# Editing a minibinder against an Hsp90 ATPase activator family protein

The target was an Activator of Hsp90 ATPase 1 family protein from Brevibacillus, possibly a single domain.

Target sequence: METVMHEGKAYKKVERHAKEGDKFVLYTGGSALLTGGKIYEIKRFDYAGDPQIIDDDGDEYDLCTSAYYSVLEPVESSGTITVLSVTPPTEKTYTLVVSDSFLAKAAEALAKAGNDALSELITEIRQQ

Starting binder sequence: SPKRTYTFKPKSEKLSDKTIENFVNFLSRLEDLVEKYGLTSEEIDLMGEIYNKKQNSKIVSRKEIRRAKAKAMKKSPKVRAILNQ

The two are predicted to dock like this:
Amino acid sequence: METVMHEGKAYKKVERHAKEGDKFVLYTGGSALLTGGKIYEIKRFDYAGDPQIIDDDGDEYDLCTSAYYSVLEPVESSGTITVLSVTPPTEKTYTLVVSDSFLAKAAEALAKAGNDALSELITEIRQQ
Amino acid sequence: SPKRTYTFKPKSEKLSDKTIENFVNFLSRLEDLVEKYGLTSEEIDLMGEIYNKKQNSKIVSRKEIRRAKAKAMKKSPKVRAILNQ
Repeated sequence: METVMHEGKAYKKVERHAKEGDKFVLYTGGSALLTGGKIYEIKRFDYAGDPQIIDDDGDEYDLCTSAYYSVLEPVESSGTITVLSVTPPTEKTYTLVVSDSFLAKAAEALAKAGNDALSELITEIRQQ
Repeated sequence: SPKRTYTFKPKSEKLSDKTIENFVNFLSRLEDLVEKYGLTSEEIDLMGEIYNKKQNSKIVSRKEIRRAKAKAMKKSPKVRAILNQ
């Protein structure tokens, strides 16, 4: 696990989607608007929960869901959490609190968009 | 329509934990928006189309994502308000 220094604090690079509470990302892609290897501050999260940064032109930039970046986790936070959670849960489960009628509409929307995998996942969720 | 608690283990190996976690978060957020703004099925379709493109951002160009957002904003003032938030 590689660490980087930013503004006098140590962070580790983690390959995951950013979420509320995260402050910085390290961009690892190629773009006219972003610099590979540069650290960007997360300014906000959009309606879908995707991180928004300020690009090299000074404009808001949507990093989207699976874009080219690593999240920077503070070493003190990472060390504490990682050490205490040596063994991940033996079974990954997910919890969702929504209406069934919404799930039906969401499955239809994703199927229309051509995302059968996520539409089928909703069908699995609804059968629980 | 009353909310229910769903607890599930994905059966498909095609979707990574990262993808599933992101999707669960998106579904929760979208339902809150549907309730807050009174979104129609057509507006949910527009939001789903945008989300699908953003999830494939390694393949789908930024231009294509912007076009999907602009299309949705023209069709719905509510979607426009949400996307410009």

Nothing was tested in a laboratory: all structures and outcomes were computed predictions.

## Round 1: F23L

Binder F23, in helix 1, nestled among target L110, L118, L121 and I122. Changing it to leucine had no net effect on predicted binding, and the starting design remained the current lead. Leucine lost L110 but reached the others, apparently covering enough of this hydrophobic patch.

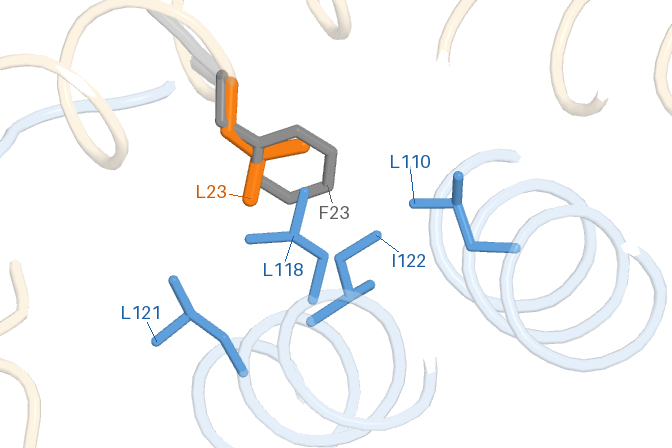
F23L, with the old side chain gray, the new one orange, and target L110, L118, L121 and I122 blue. Only one of the repeated predictions is pictured each time, with dashes for its possible hydrogen bonds; the description keeps to bonds found in a majority of the models.

## Round 2: R62Q

In binder helix 3, R62 rested against target Y61. With R62Q, predicted binding improved, and the variant became the current lead. Glutamine kept that contact and hydrogen-bonded to the backbone of target D62. Its shorter, neutral side chain probably suited this strand better.

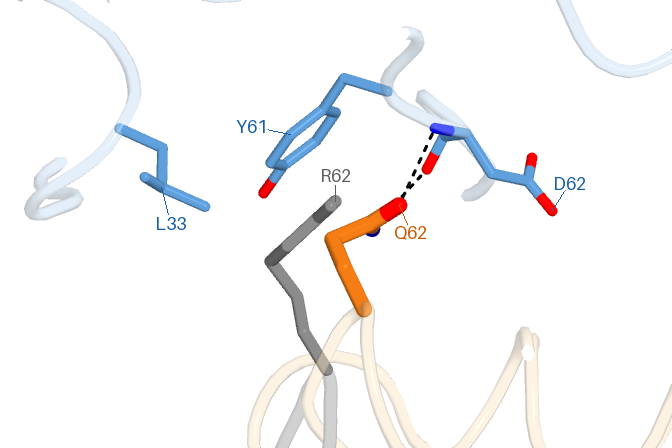
R62Q beside target Y61 and D62.

## Round 3: F23L

Binder F23, still touching target L110, L118, L121 and I122, was changed to leucine in the new background. On this prediction, binding would be about the same, so F23 stayed. Again the L110 contact disappeared, suggesting that it was dispensable.

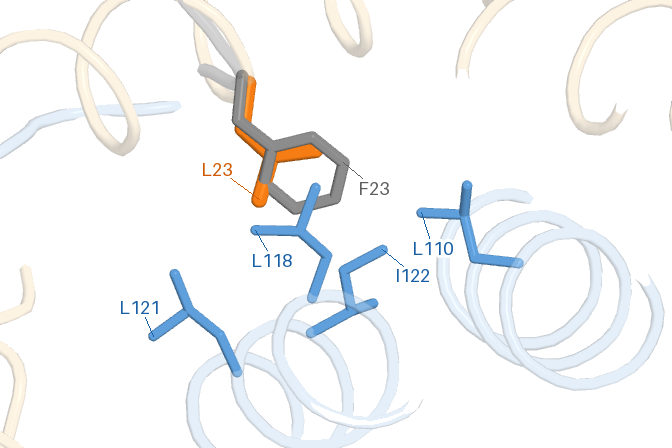
F23L among target L110, L118, L121 and I122.

## Round 4: R4K and R66K

R4, in the binder's strand, paired backbone to backbone with target V98, while R66 in helix 3 hydrogen-bonded to the backbone of target E60. The double lysine variant was predicted to be equivalent to the current lead and was set aside. K4 preserved the pairing, which needs no particular side chain. K66 only grazed E60, so that bond probably contributed little.

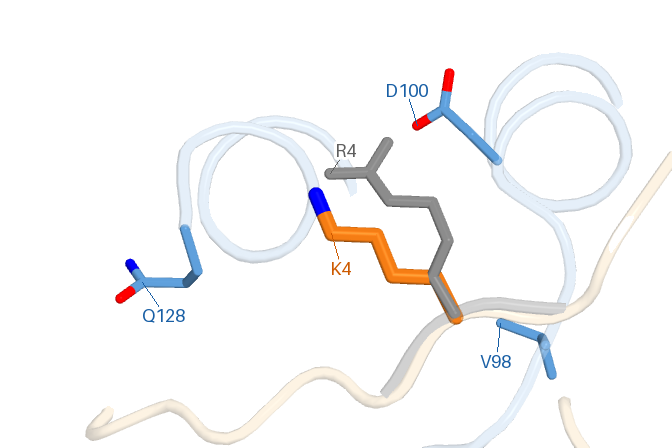
R4K near target V98, D100 and Q128.

## Round 5: K11H and I44L

Binder loop residue K11 hydrogen-bonded through its backbone to target E124, and I44 in helix 2 leaned on target K105. Modelled binding after K11H and I44L was essentially unchanged, and neither was kept. Histidine also bonded to E124 and leucine still met K105, so each plausibly filled its predecessor's role.

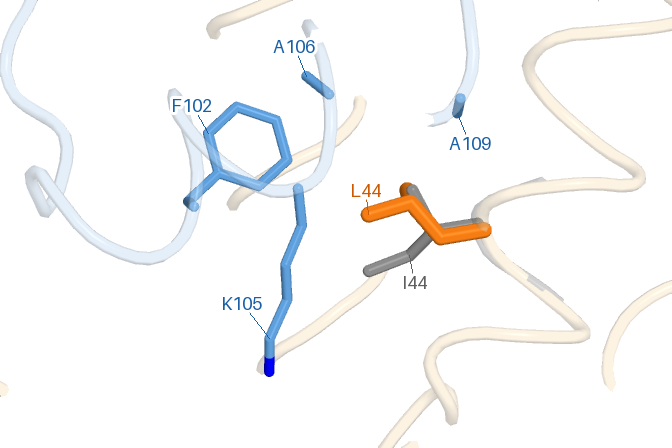
I44L beside target F102, K105, A106 and A109.

## Round 6: L30Q

L30, in binder helix 1, lay against target F102. L30Q rendered the binder less potent in the prediction and was discarded. Glutamine still touched F102 and gained a hydrogen bond to the backbone of target Y47, but binder F26 lost Y47 and binder L27 lost target I122. A polar amide probably unsettled this hydrophobic cluster.

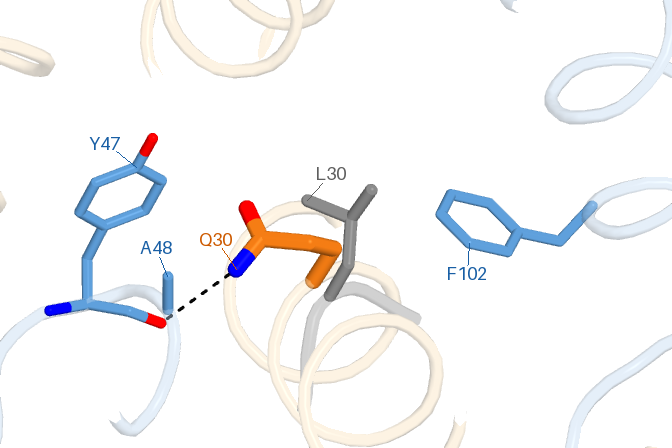
L30Q with target Y47, A48 and F102.

## Round 7: T19E

Binder T19, in helix 1, had no consistent partner on the target. Replacing it with glutamate brought no net change in computed binding, and the edit was dropped. Glutamate found no partner either, which likely explains why its charge was tolerated.

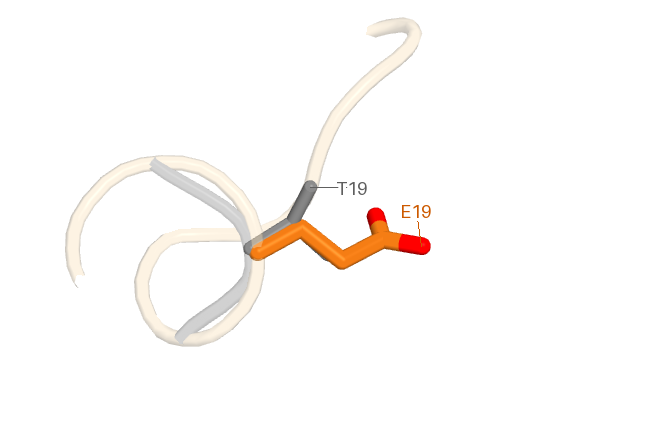
T19E, with no target residue near enough to draw.

## Round 8: E31F

E31, in binder helix 1, touched target V98 and F102 and hydrogen-bonded to S99. With E31F, predicted binding held steady, so the current lead stood. Phenylalanine lay against the same residues without hydrogen bonding; added nonpolar contact may have offset that loss.

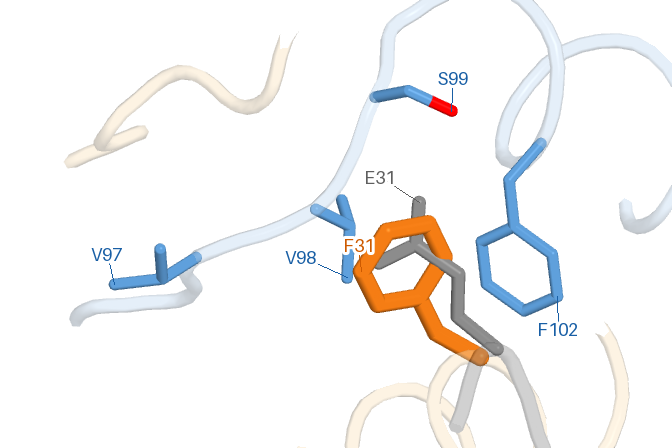
E31F near target V98, S99 and F102.

## Round 9: S41D

Binder S41, in helix 2, only brushed target K105. On this prediction, S41D would leave binding much the same, and it was not adopted. Aspartate formed a salt bridge with K105, but the attraction may only have repaid the cost of stripping water from the charges.

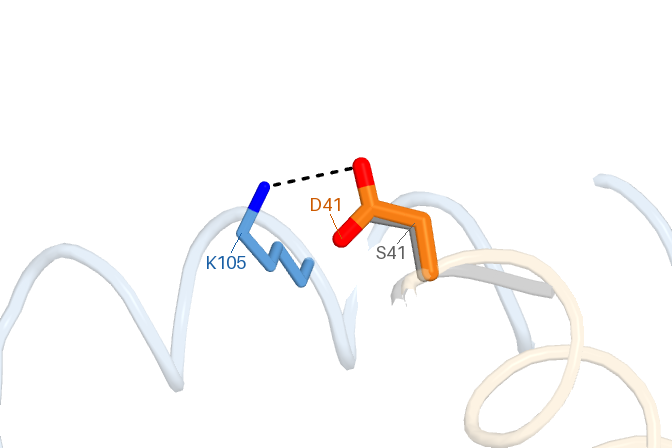
S41D beside target K105.

## Round 10: K69Q

K69, in binder helix 3, formed salt bridges with target D46 and D62. Set against the current lead, the K69Q variant was an equivalent binder in the model and was not kept. Glutamine gave up the bridges and merely skimmed target Y47, suggesting that they offered little net benefit.

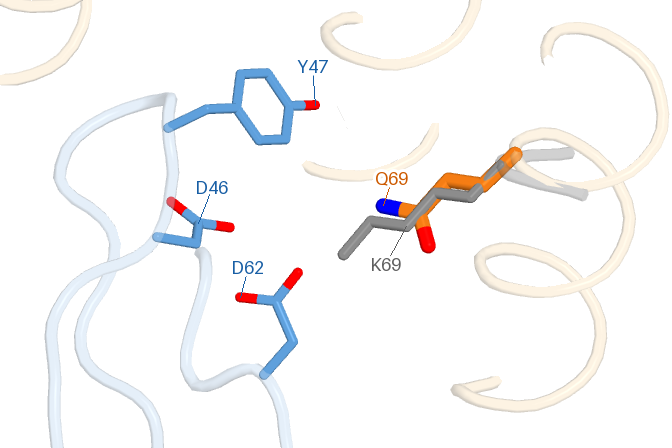
K69Q near target D46, Y47 and D62.

## Round 11: R29K

Binder R29, in helix 1, hydrogen-bonded to the backbone of target D46 and Y47 and lay along A48 and G49. Predicted binding after R29K appeared unchanged, so arginine stayed. Lysine lost the hydrogen bonds but still covered A48 and G49, which may have been sufficient.

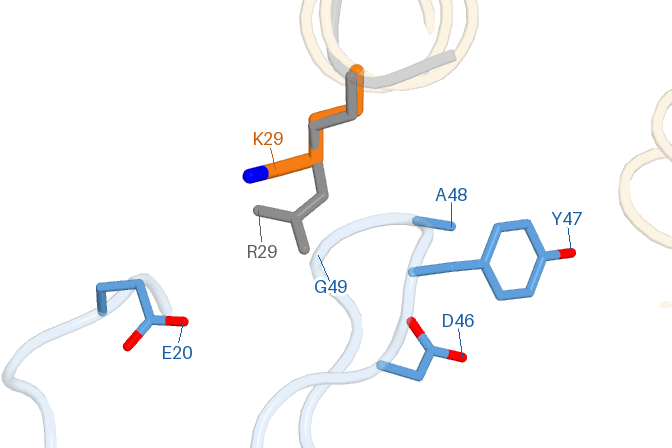
R29K with target E20, D46, Y47, A48 and G49.

## Round 12: M47N

M47, in binder helix 2, pressed against target Y47 and hydrogen-bonded to it through the binder backbone. M47N made the binder far less potent in the prediction and was rejected. Asparagine held no lasting target contact, and binder F26, L27 and I44 lost target Y47, I122 and K105, respectively. Methionine's long, nonpolar side chain probably supported packing well beyond its immediate partner.

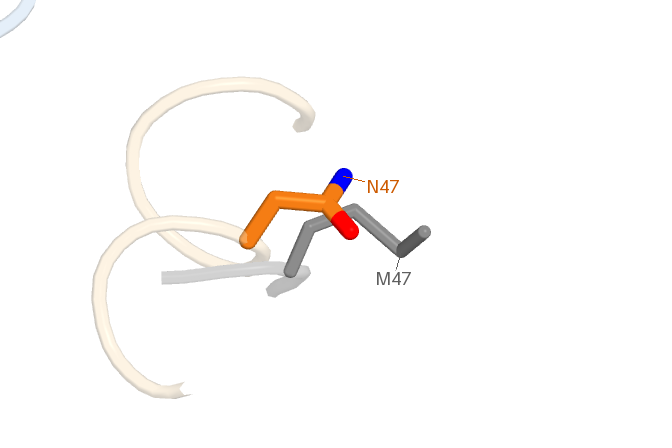
M47N, with the old binder laid onto the new pose and no target residue near enough to draw.

## Round 13: N22S

Binder N22, in helix 1, hydrogen-bonded to target H17 and D50. It was changed to serine, and predicted binding was enhanced, so N22S joined R62Q in the current lead. Serine retained the H17 bond, while binder K18 and E21 gained bonds to the backbone of target Y69 and H17, respectively. The smaller side chain may have let the helix settle more snugly.

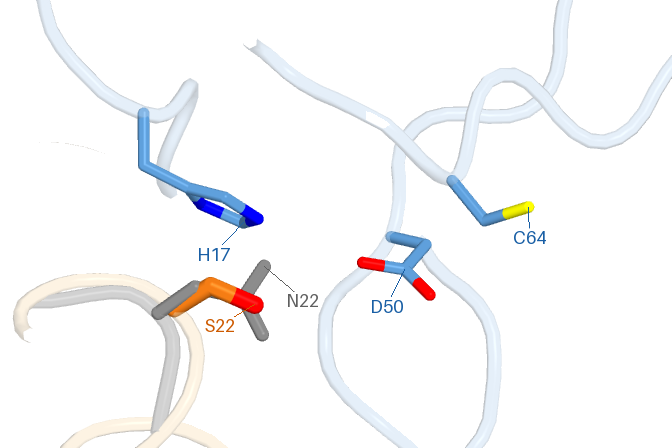
N22S near target H17, D50 and C64.

## Round 14: G48A and K69D

G48, in binder helix 2, scarcely reached target L110 and A113, while binder K69 still bridged to target D46 and D62. With G48A and K69D, modelled binding improved, and both entered the current lead. Alanine fitted against target A109 and L110, whereas aspartate had no stable partner. Alanine could have filled a small gap and steadied the helix, but neither edit was tried alone, so the credit cannot be assigned.

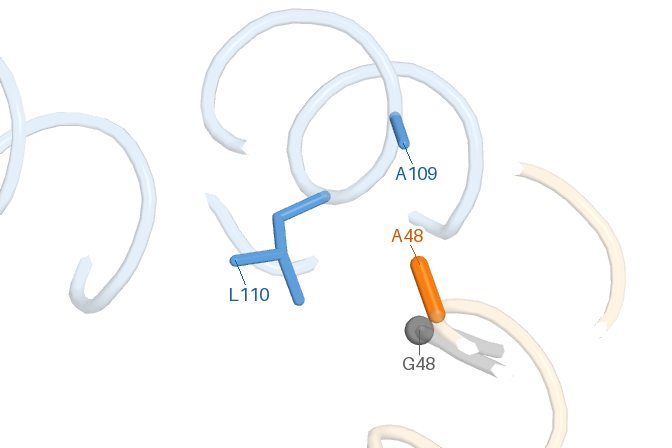
G48A beside target A109 and L110.

## Round 15: R4W and F23L

Binder R4 paired with the backbone of target V98, and binder F23 occupied the patch that included target L110. Together, R4W and F23L were predicted to make binding no different, and both were dropped. Tryptophan maintained the strand pairing and leucine again missed only L110, consistent with the earlier tolerance at both positions.

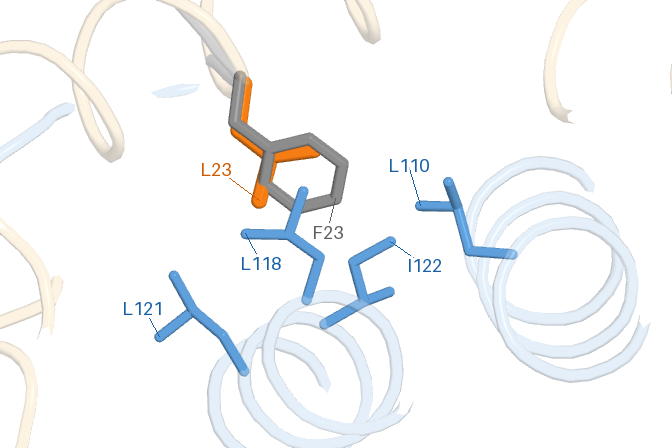
F23L with target L110, L118, L121 and I122.

## Round 16: S28Q and I44V

S28, in binder helix 1, lightly touched target L96 and V98, and binder I44 met target K105. The variant with S28Q and I44V matched the current lead in predicted binding and was set aside. Glutamine bonded to the backbone of target V97 and valine retained K105. Binder D17 and E21 lost contacts with target Y94, possibly cancelling any gain.

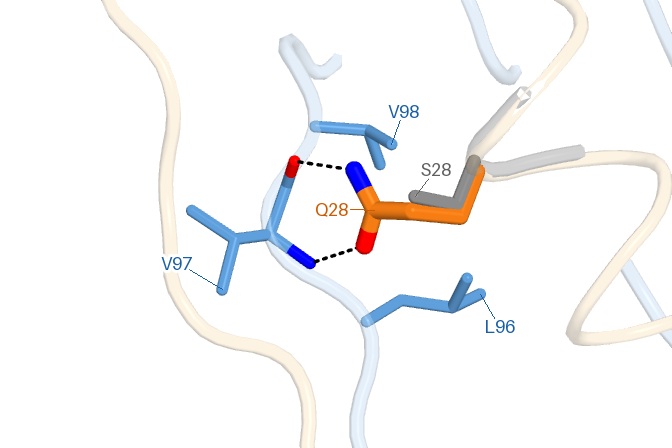
S28Q alongside target L96, V97 and V98.

## Round 17: N25F

Binder N25, in helix 1, made only glancing contact with target H17, A48 and G49. Computed binding after N25F appeared reduced, so asparagine stayed. The ring reached target K19, but binder K18 lost target T65 and binder E21 lost packing against target H17 and Y94. The added bulk may have nudged the helix out of position.

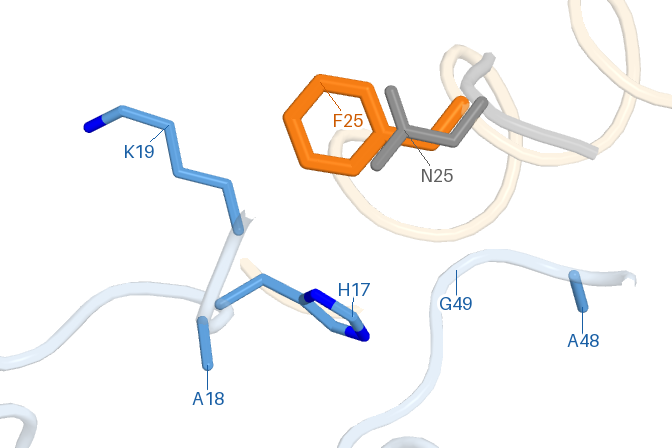
N25F near target H17, K19, A48 and G49.

## Round 18: K18M and E21R

In binder helix 1, K18 touched target R16, H17, T65 and Y69 and hydrogen-bonded to the backbone of S66 and Y69. Binder E21 lay against target H17 and Y94. K18M with E21R lowered predicted binding potency, and neither was kept. Arginine retained glutamate's partners, while methionine lost T65 and the hydrogen bonds. Removing lysine's amino group was a plausible cause, though the charge reversal at position 21 could also have mattered.

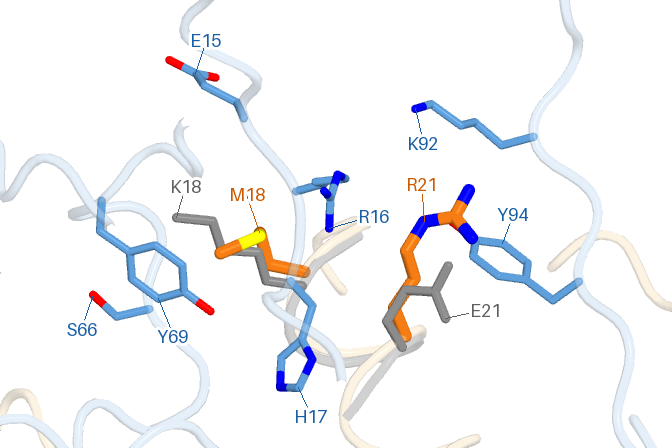
K18M and E21R with target R16, H17, S66, Y69 and Y94.

## The design with N22S, G48A, R62Q and K69D

The best design carried these four edits and was predicted to bind far better than the starting design.

Final sequence: SPKRTYTFKPKSEKLSDKTIESFVNFLSRLEDLVEKYGLTSEEIDLMAEIYNKKQNSKIVSQKEIRRADAKAMKKSPKVRAILNQ

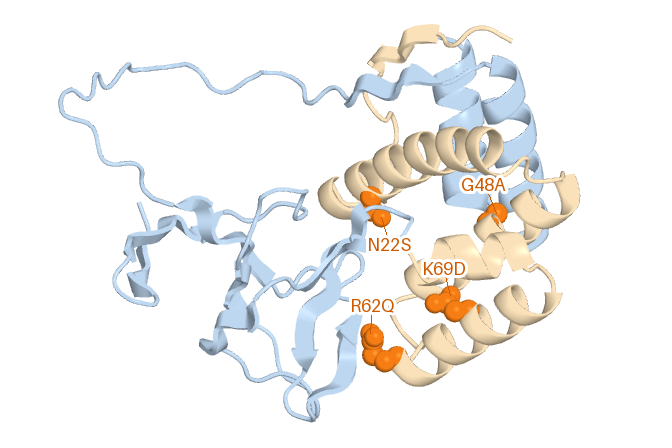
The final complex, with the target pale blue, the binder pale orange and the changed side chains as orange spheres.

## What this target wants from a binder

The predictions favored nonpolar side chains at binder positions 47 and 30, facing target Y47 and F102. Polar amides weakened predicted binding at both, severely at 47. Binder position 23 accepted phenylalanine or leucine. Binder R4, Y6 and F8 paired with the target's strand at V98, L96 and Y94; position 4 tolerated very different side chains, while the aromatic pair was never varied.

Around this core, the models favored a small polar serine at binder position 22 and a glutamine at 62 that reached the target backbone. Alanine at 48 and aspartate at 69 were favored as a pair. The predictions argued against a bulky ring at binder position 25 and against combining K18M with E21R. They gave little reason to chase salt bridges, since adding one at position 41 or removing those at 69 with glutamine left predicted binding about the same.